The target is a BlaI/MecI/CopY family transcriptional regulator from Planosporangium: MLDQASPTKADLERDVISMLASGDQPMTLEQVRERLGRTVMATTVMAVLNRLLEQGLARCEWVGRSCLYTAAPDRAELAAGRIRAVLDAGGDRRAVLTRFVAMLPPDAERVLIDLLRQGHPELADGR

The starting design is an 83-residue minibinder: SVEAEFAQGDRGLEALFREVEQAEIPYDEDDYRLLIRAFERMLAADEREGDDSPEGRRRRRGYRLLIEYLEREAEAARRRAAQ

A model of the two together, with the target as the first chain:
């Protein structure tokens, strides 16, 4: 049980979220630990799962004294998916985006500009 | 599994005590607090099941002892983080 592996807490949380989201069935703590590798301590997995529950990123269904974990819907990802579906539904994509950008409050506009520059370095020089 | 070990009484709890004691890099206060809340949820679920057998009573006592131990560890971690 003296495991020398040292992934960060954020790394483990990301791995567990991805694991739960990719599965279509609830998982026990033991199943999660086995998928992560038995070098990860059970108490570490327990702490990660409980943090995800508290953040609303996972759910727990009790079967007697056992908890079965599933991914909770990611609210931001759900919202992003709805935006993409609206754009993909057809119509005038440019007109929709133009009006959407015009509606953004200044703080959201700044965030959007920063994200686009991060993903498209050529835009960083264009101001 | 850890959950299966808890169903078998004190052996699972002893294994978990050993894991915490053997950790080479101590958890921070938030980690201990997360574990405390996780075990509080397990204790609550156990109480709802209403198992009044000697095994059930030992298991719930084990949860309470583990929580008390983790509370002391959480406070020690807080003091380390302060200075």
């Amino acid at each position: 049980m003296l495991d020398q592996a040292s992934p960060t807490k954020a790394d483990l949380e990301r791995d567990v979220i991805s694991m739960l989201a990719s599965g279509d069935q609830p998982m026990t703590l033991e199943q999660v630990r086995e998928r992560l590798g038995r070098t990860v301590m059970a108490t570490t997995v327990m702490a990660v799962l409980n943090r995800l529950l508290e953040q609303g990123l996972a759910r727990c269904e009790w079967v007697g004294r056992s908890c079965l974990y599933t991914a909770a819907p990611d609210r931001a990802e759900l919202a992003a998916g709805r935006i993409r579906a609206v754009l993909d539904a057809g119509g005038d994509r440019r007109a929709v985006l133009t009006r959407f950008v015009a509606m953004l409050p200044p703080d959201a506009e700044r965030v959007l500009i920063d994200l686009l520059r991060q993903g498209h370095p050529e835009l960083a020089d264009g101001r | 599994s850890v959950e299966a070990e808890f169903a078998q009484g004190d052996r699972g709890l002893e294994a978990l005590f050993r894991e915490v004691e053997q950790a080479e890099i101590p958890y921070d206060e938030d980690d201990y607090r997360l574990l405390i809340r996780a075990f509080e949820r397990m204790l609550a679920a156990d109480e709802r099941e209403g198992d009044d057998s000697p095994e059930g009573r030992r298991r719930r006592r084990g949860y309470r002892l583990l929580i008390e131990y983790l509370e002391r560890e959480a406070e020690a971690a807080r003091r380390r983080a302060a200075q």

The site centres on a helical stretch of the target that includes A42, T43, M46, A47, N50 and E54, flanked by K9, the loop residue M41, and W62 with the G64–R65 loop. The binder lays its third helix across this surface, with further contacts from helix 2, the loop after it, and helix 4. All structures and binding outcomes here are computed estimates, and none has been measured. Each trial makes one substitution in the incumbent, the best design so far.

## Trial 1: position 24

The first substitution is E to D at position 24, a binder loop residue that only grazes target L2. Per the model, binding moves upward relative to the starting design, and D24 is carried forward. The shorter acid makes no consistent target contact, so the interface does not explain the gain.

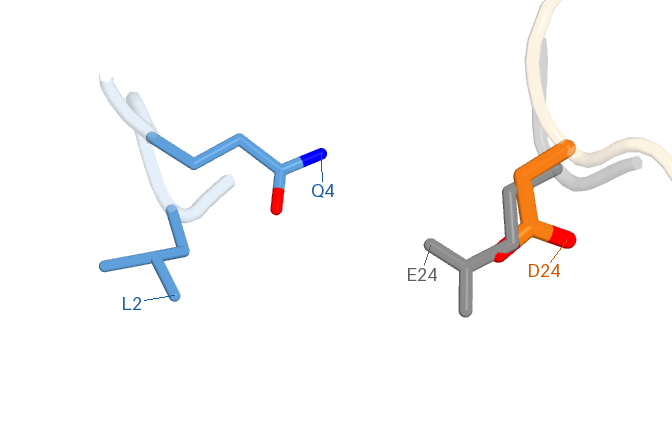
E to D at position 24 near target L2 and Q4, with the old side chain gray, the new one orange and target residues blue. Here and below, any dashes link polar atoms that lie close in one sampled model; a bond that most other predictions lack is treated as absent in the text.

## Trial 2: position 39

Next comes F to I at position 39, in helix 3, where the phenyl ring rests against target M46. The change is predicted to hurt binding, so F39 stays. Isoleucine still reaches M46, but a smaller, branched side chain probably cradles the methionine less well than a flat ring.

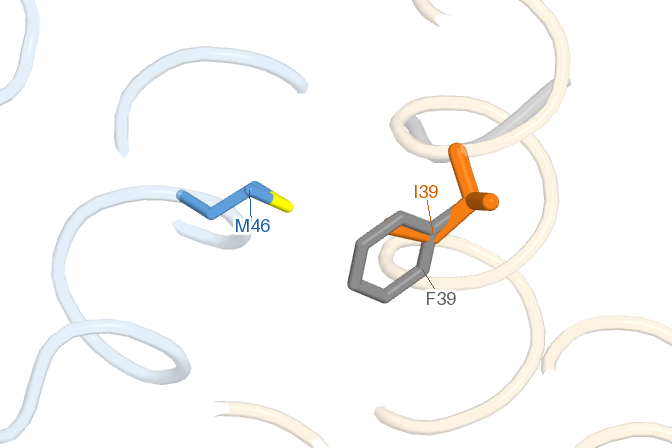
F to I at position 39, with target M46.

## Trial 3: position 45

Binder A45, in helix 3, lies against target W62. Following A to L at position 45, the modelled complex is much less stable, and the variant is dropped. The model cannot place it reliably on the target. Perhaps the helix passes too close to the tryptophan to admit more than a methyl group.

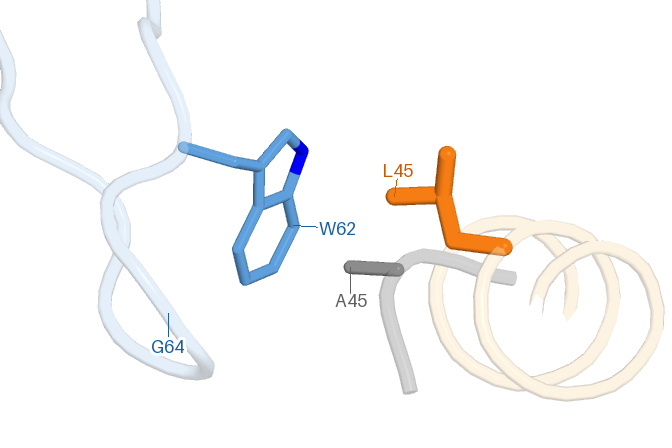
A to L at position 45, with target W62 and G64.

## Trial 4: position 38

Binder A38, in the middle of helix 3, nestles against target M46 and N50. Once A to I at position 38 is introduced, the predicted interaction weakens sharply, and alanine is retained. No trustworthy bound arrangement emerges. Isoleucine's bulk may wedge the two helices apart.

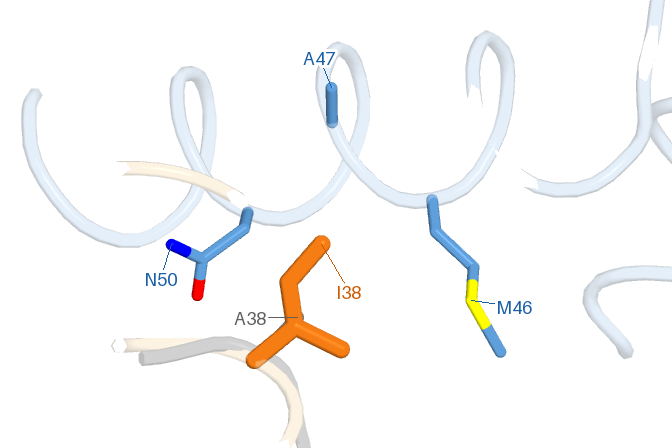
A to I at position 38, with target M46, A47 and N50.

## Trial 5: position 38

The same alanine, touching target M46 and N50, now undergoes A to S at position 38. This greatly weakens predicted binding and is rejected. Serine only brushes those two residues. It is hardly larger than alanine, so size is unlikely to be the whole story: the spot seems to need a side chain that is both small and nonpolar.

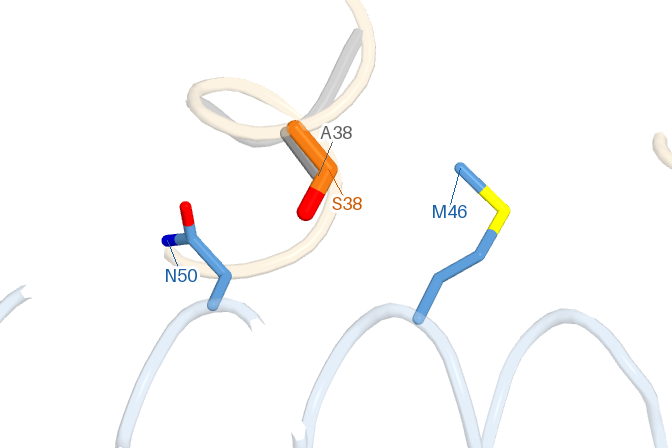
A to S at position 38, with target M46 and N50.

## Trial 6: position 59

R to Q at position 59 alters a helix 4 residue that lies against target R65, putting like charges close together. Per the model, binding moves steeply downward from the incumbent, which keeps R59. The variant has no dependable placement, although removing a repulsion might seem helpful. Arginines can stack, and R59 could also support the binder's fold, but the contacts do not settle the cause.

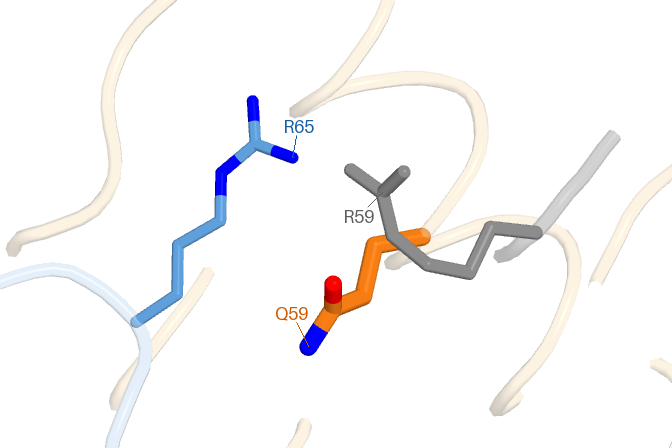
R to Q at position 59, with target R65.

## Trial 7: position 49

Binder E49, late in helix 3, touches target G64, and the substitution is E to F at position 49. The change hurts computed binding and is set aside. The ring keeps G64 and adds W62, so an extra contact need not mean a better design. A polar side chain may suit this edge, close to target R65.

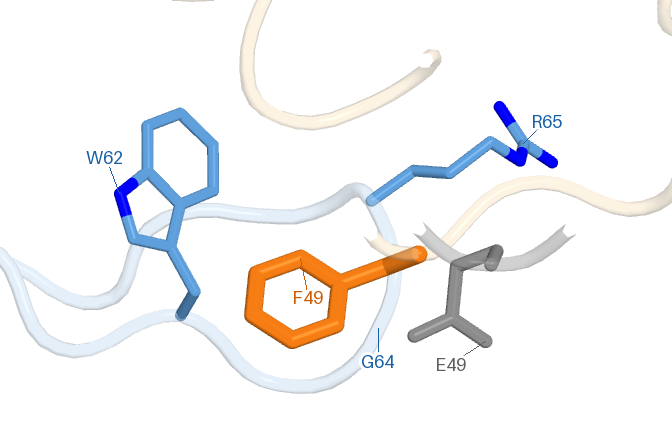
E to F at position 49, with target W62, G64 and R65.

## Trial 8: position 28

D to K at position 28 reverses the charge of a binder loop residue that scarcely meets target K9. Following it, the complex is predicted to be far less stable, so D28 remains. How the variant would sit is uncertain. Charges act without close contact, and the new lysine may repel K9.

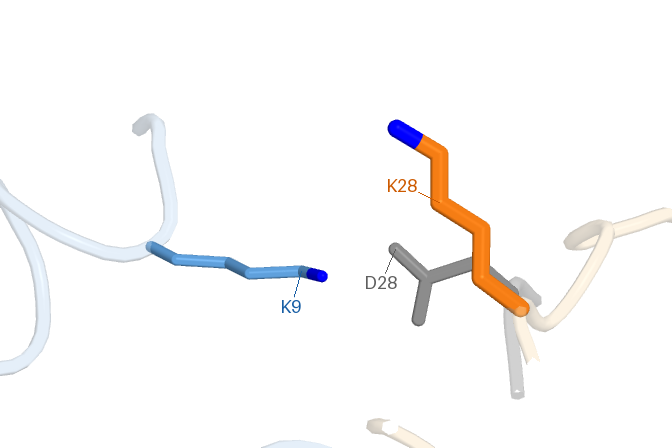
D to K at position 28 near target K9, with the variant overlaid on the earlier design's pose.

## Trial 9: position 16

Binder L16, in helix 2, leans on target T43. Once L to G at position 16 is introduced, the modelled interaction weakens greatly, and the incumbent stands. No convincing complex is found. Glycine removes the packing side chain and makes a helix more flexible, so both interface and fold may suffer.

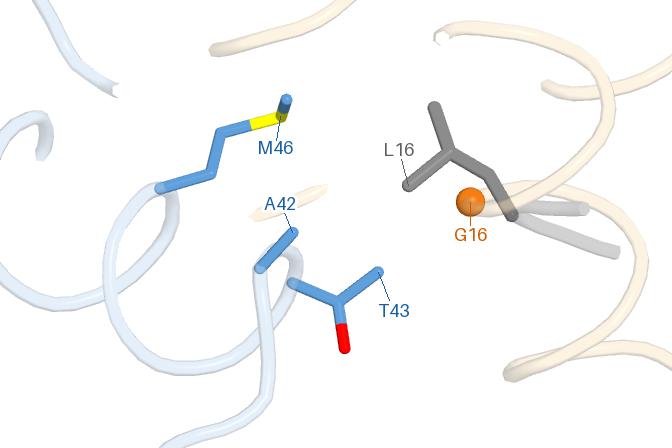
L to G at position 16, with target A42, T43 and M46.

## Trial 10: position 19

Binder E19, in helix 2, touches target M41, A42 and T43, and hydrogen-bonds to the backbone of A42 and T43 and to the T43 side chain. E to K at position 19 severely weakens predicted binding and is discarded. The binder's position becomes uncertain. Glutamate probably caps the start of the target helix by accepting bonds from exposed backbone NH groups, which lysine cannot do.

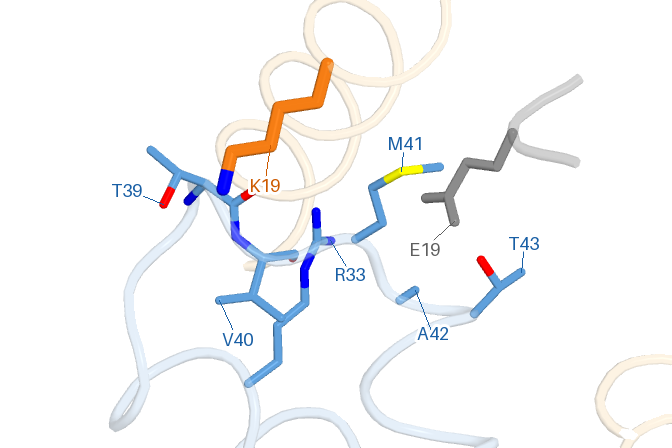
E to K at position 19, overlaid on the earlier design's pose, with target R33, T39, V40, M41, A42 and T43.

## Trial 11: position 45

A to T at position 45 revisits the alanine facing target W62. Per the model, binding moves far below the incumbent's, and A45 is kept. As with leucine, no reliable placement results. Both replacements are larger than alanine, which suggests a tight space, and threonine is also a poorer helix former.

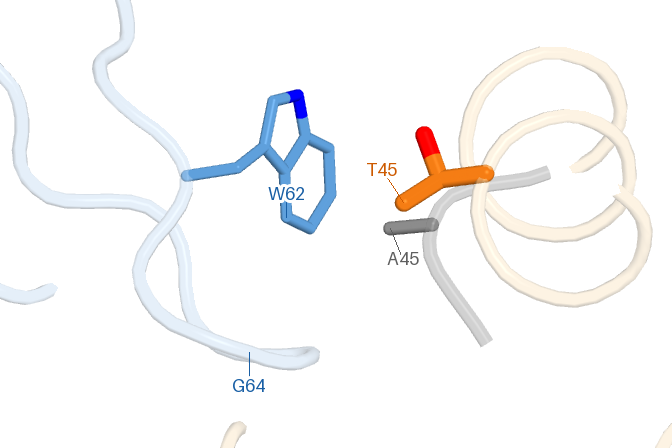
A to T at position 45, with target W62 and G64.

## Trial 12: position 35

L to V at position 35 shortens a helix 3 side chain that spans target T43, M46 and A47. The change is expected to hurt binding, so leucine stays. Valine holds on to A47 alone, apparently lacking the reach to fill this patch.

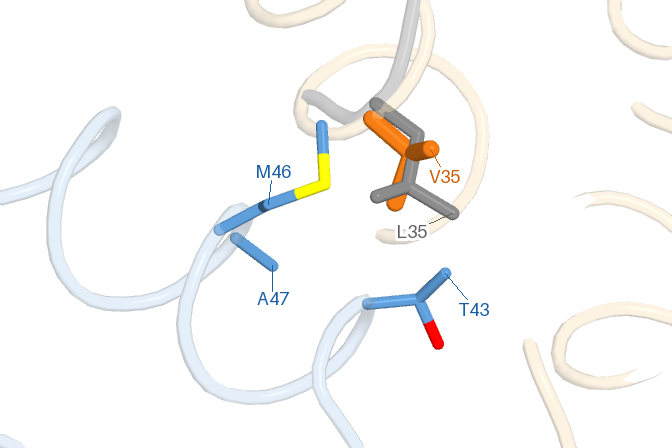
L to V at position 35, with target T43, M46 and A47.

## Trial 13: position 23

Binder A23, in the loop after helix 2, makes glancing contact with target M41. Following A to P at position 23, the predicted complex is much more stable, and this design, carrying P23 and D24, becomes the incumbent.

Proline itself still only skims M41. Its neighbour D24, however, now lies against M41 and hydrogen-bonds to that residue's backbone and to target T44. Proline restricts the backbone, so it plausibly holds the loop where the aspartate can engage. This seems to outweigh the loss of binder L34's backbone hydrogen bond to target N50 and of binder R37's packing against target E54.

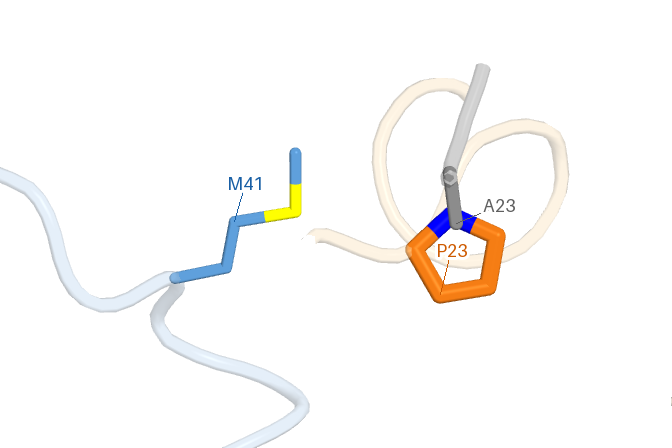
A to P at position 23, with target M41.

## Trial 14: position 35

L to Y at position 35 enlarges the binder residue covering target T43, M46 and A47. Once it is introduced, the computed interaction weakens greatly, and L35 is retained.

Tyrosine keeps T43 and A47 and gains packing and a hydrogen bond with T44, but loses M46. Binder R37 packs against target E54 again, while binder I25 leaves T44 and binder Y27 loses its bonds to T43 and the T44 backbone. The ring may crowd the binder's own loop. Both replacements for leucine give up M46, suggesting that its particular shape matters.

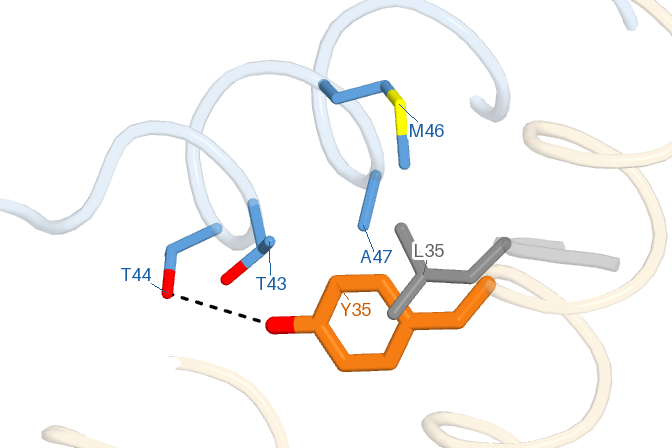
L to Y at position 35, with target T43, T44, M46 and A47.

## Trial 15: position 27

In the incumbent, loop residue Y27 hydrogen-bonds to target T43 and to the side chain and backbone of T44. Y to R at position 27 has essentially no effect on predicted binding, so the incumbent keeps its place. Arginine bonds only to T43, and binder V20 loses touch with that threonine, but the L34 bond to target N50 and the R37 packing on target E54 return. These shifts may roughly cancel.

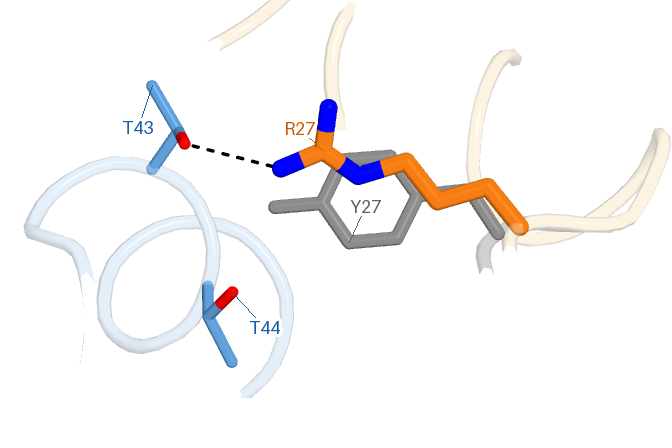
Y to R at position 27, with target T43 and T44.

## Trial 16: position 19

E to M at position 19 replaces the glutamate that lies along target M41 to T43 and bonds to A42 and T43. Per the model, binding moves sharply downward, and E19 stays. The variant cannot be placed with confidence. Methionine is uncharged yet fares badly like lysine, which points to loss of the carboxylate as the shared cause.

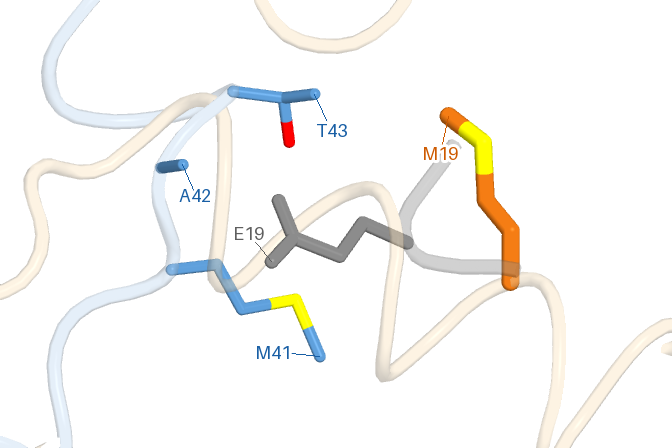
E to M at position 19, overlaid on the earlier design's pose, with target M41, A42 and T43.

## What the target wants

The best design comes from trial 13 and combines A to P at position 23 with E to D at position 24: SVEAEFAQGDRGLEALFREVEQPDIPYDEDDYRLLIRAFERMLAADEREGDDSPEGRRRRRGYRLLIEYLEREAEAARRRAAQ

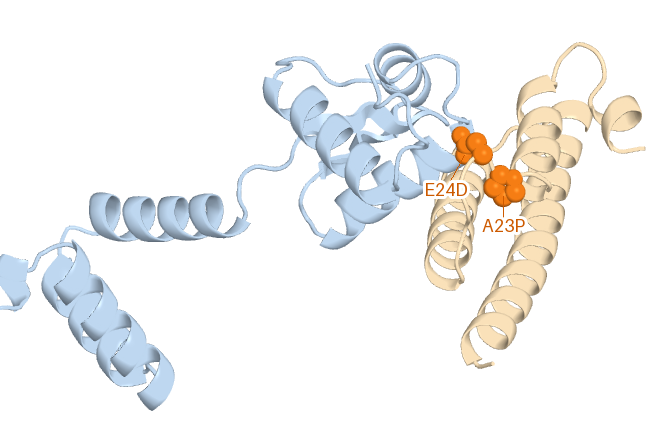
The whole final complex, with the target pale blue, the binder pale orange and side chains that differ from the start as orange spheres.

This design has a confidently modelled interface and is predicted to bind far better than the start. Around target M41 to T44, the predictions favor hydrogen-bond acceptors on the binder: glutamate at 19, supported by leucine at 16, and aspartate at 24 preceded by proline. Position 27 accepts either tyrosine or arginine.

Along helix 3, they favor closely fitted nonpolar side chains: L35 and F39 against target M46, A38 between target M46 and N50, and A45 against target W62. At the edges they favor keeping binder D28, E49 and R59. Salt bridges also join binder D31 to target K9 and R51, binder R37 to target E54, and binder D46 to target R65, though no trial substitutes these residues.

The predictions argue against removing the carboxylate at 19, enlarging or adding polarity to either interface alanine at 38 or 45, resizing L35, putting glycine at 16, or bringing a positive charge toward target K9.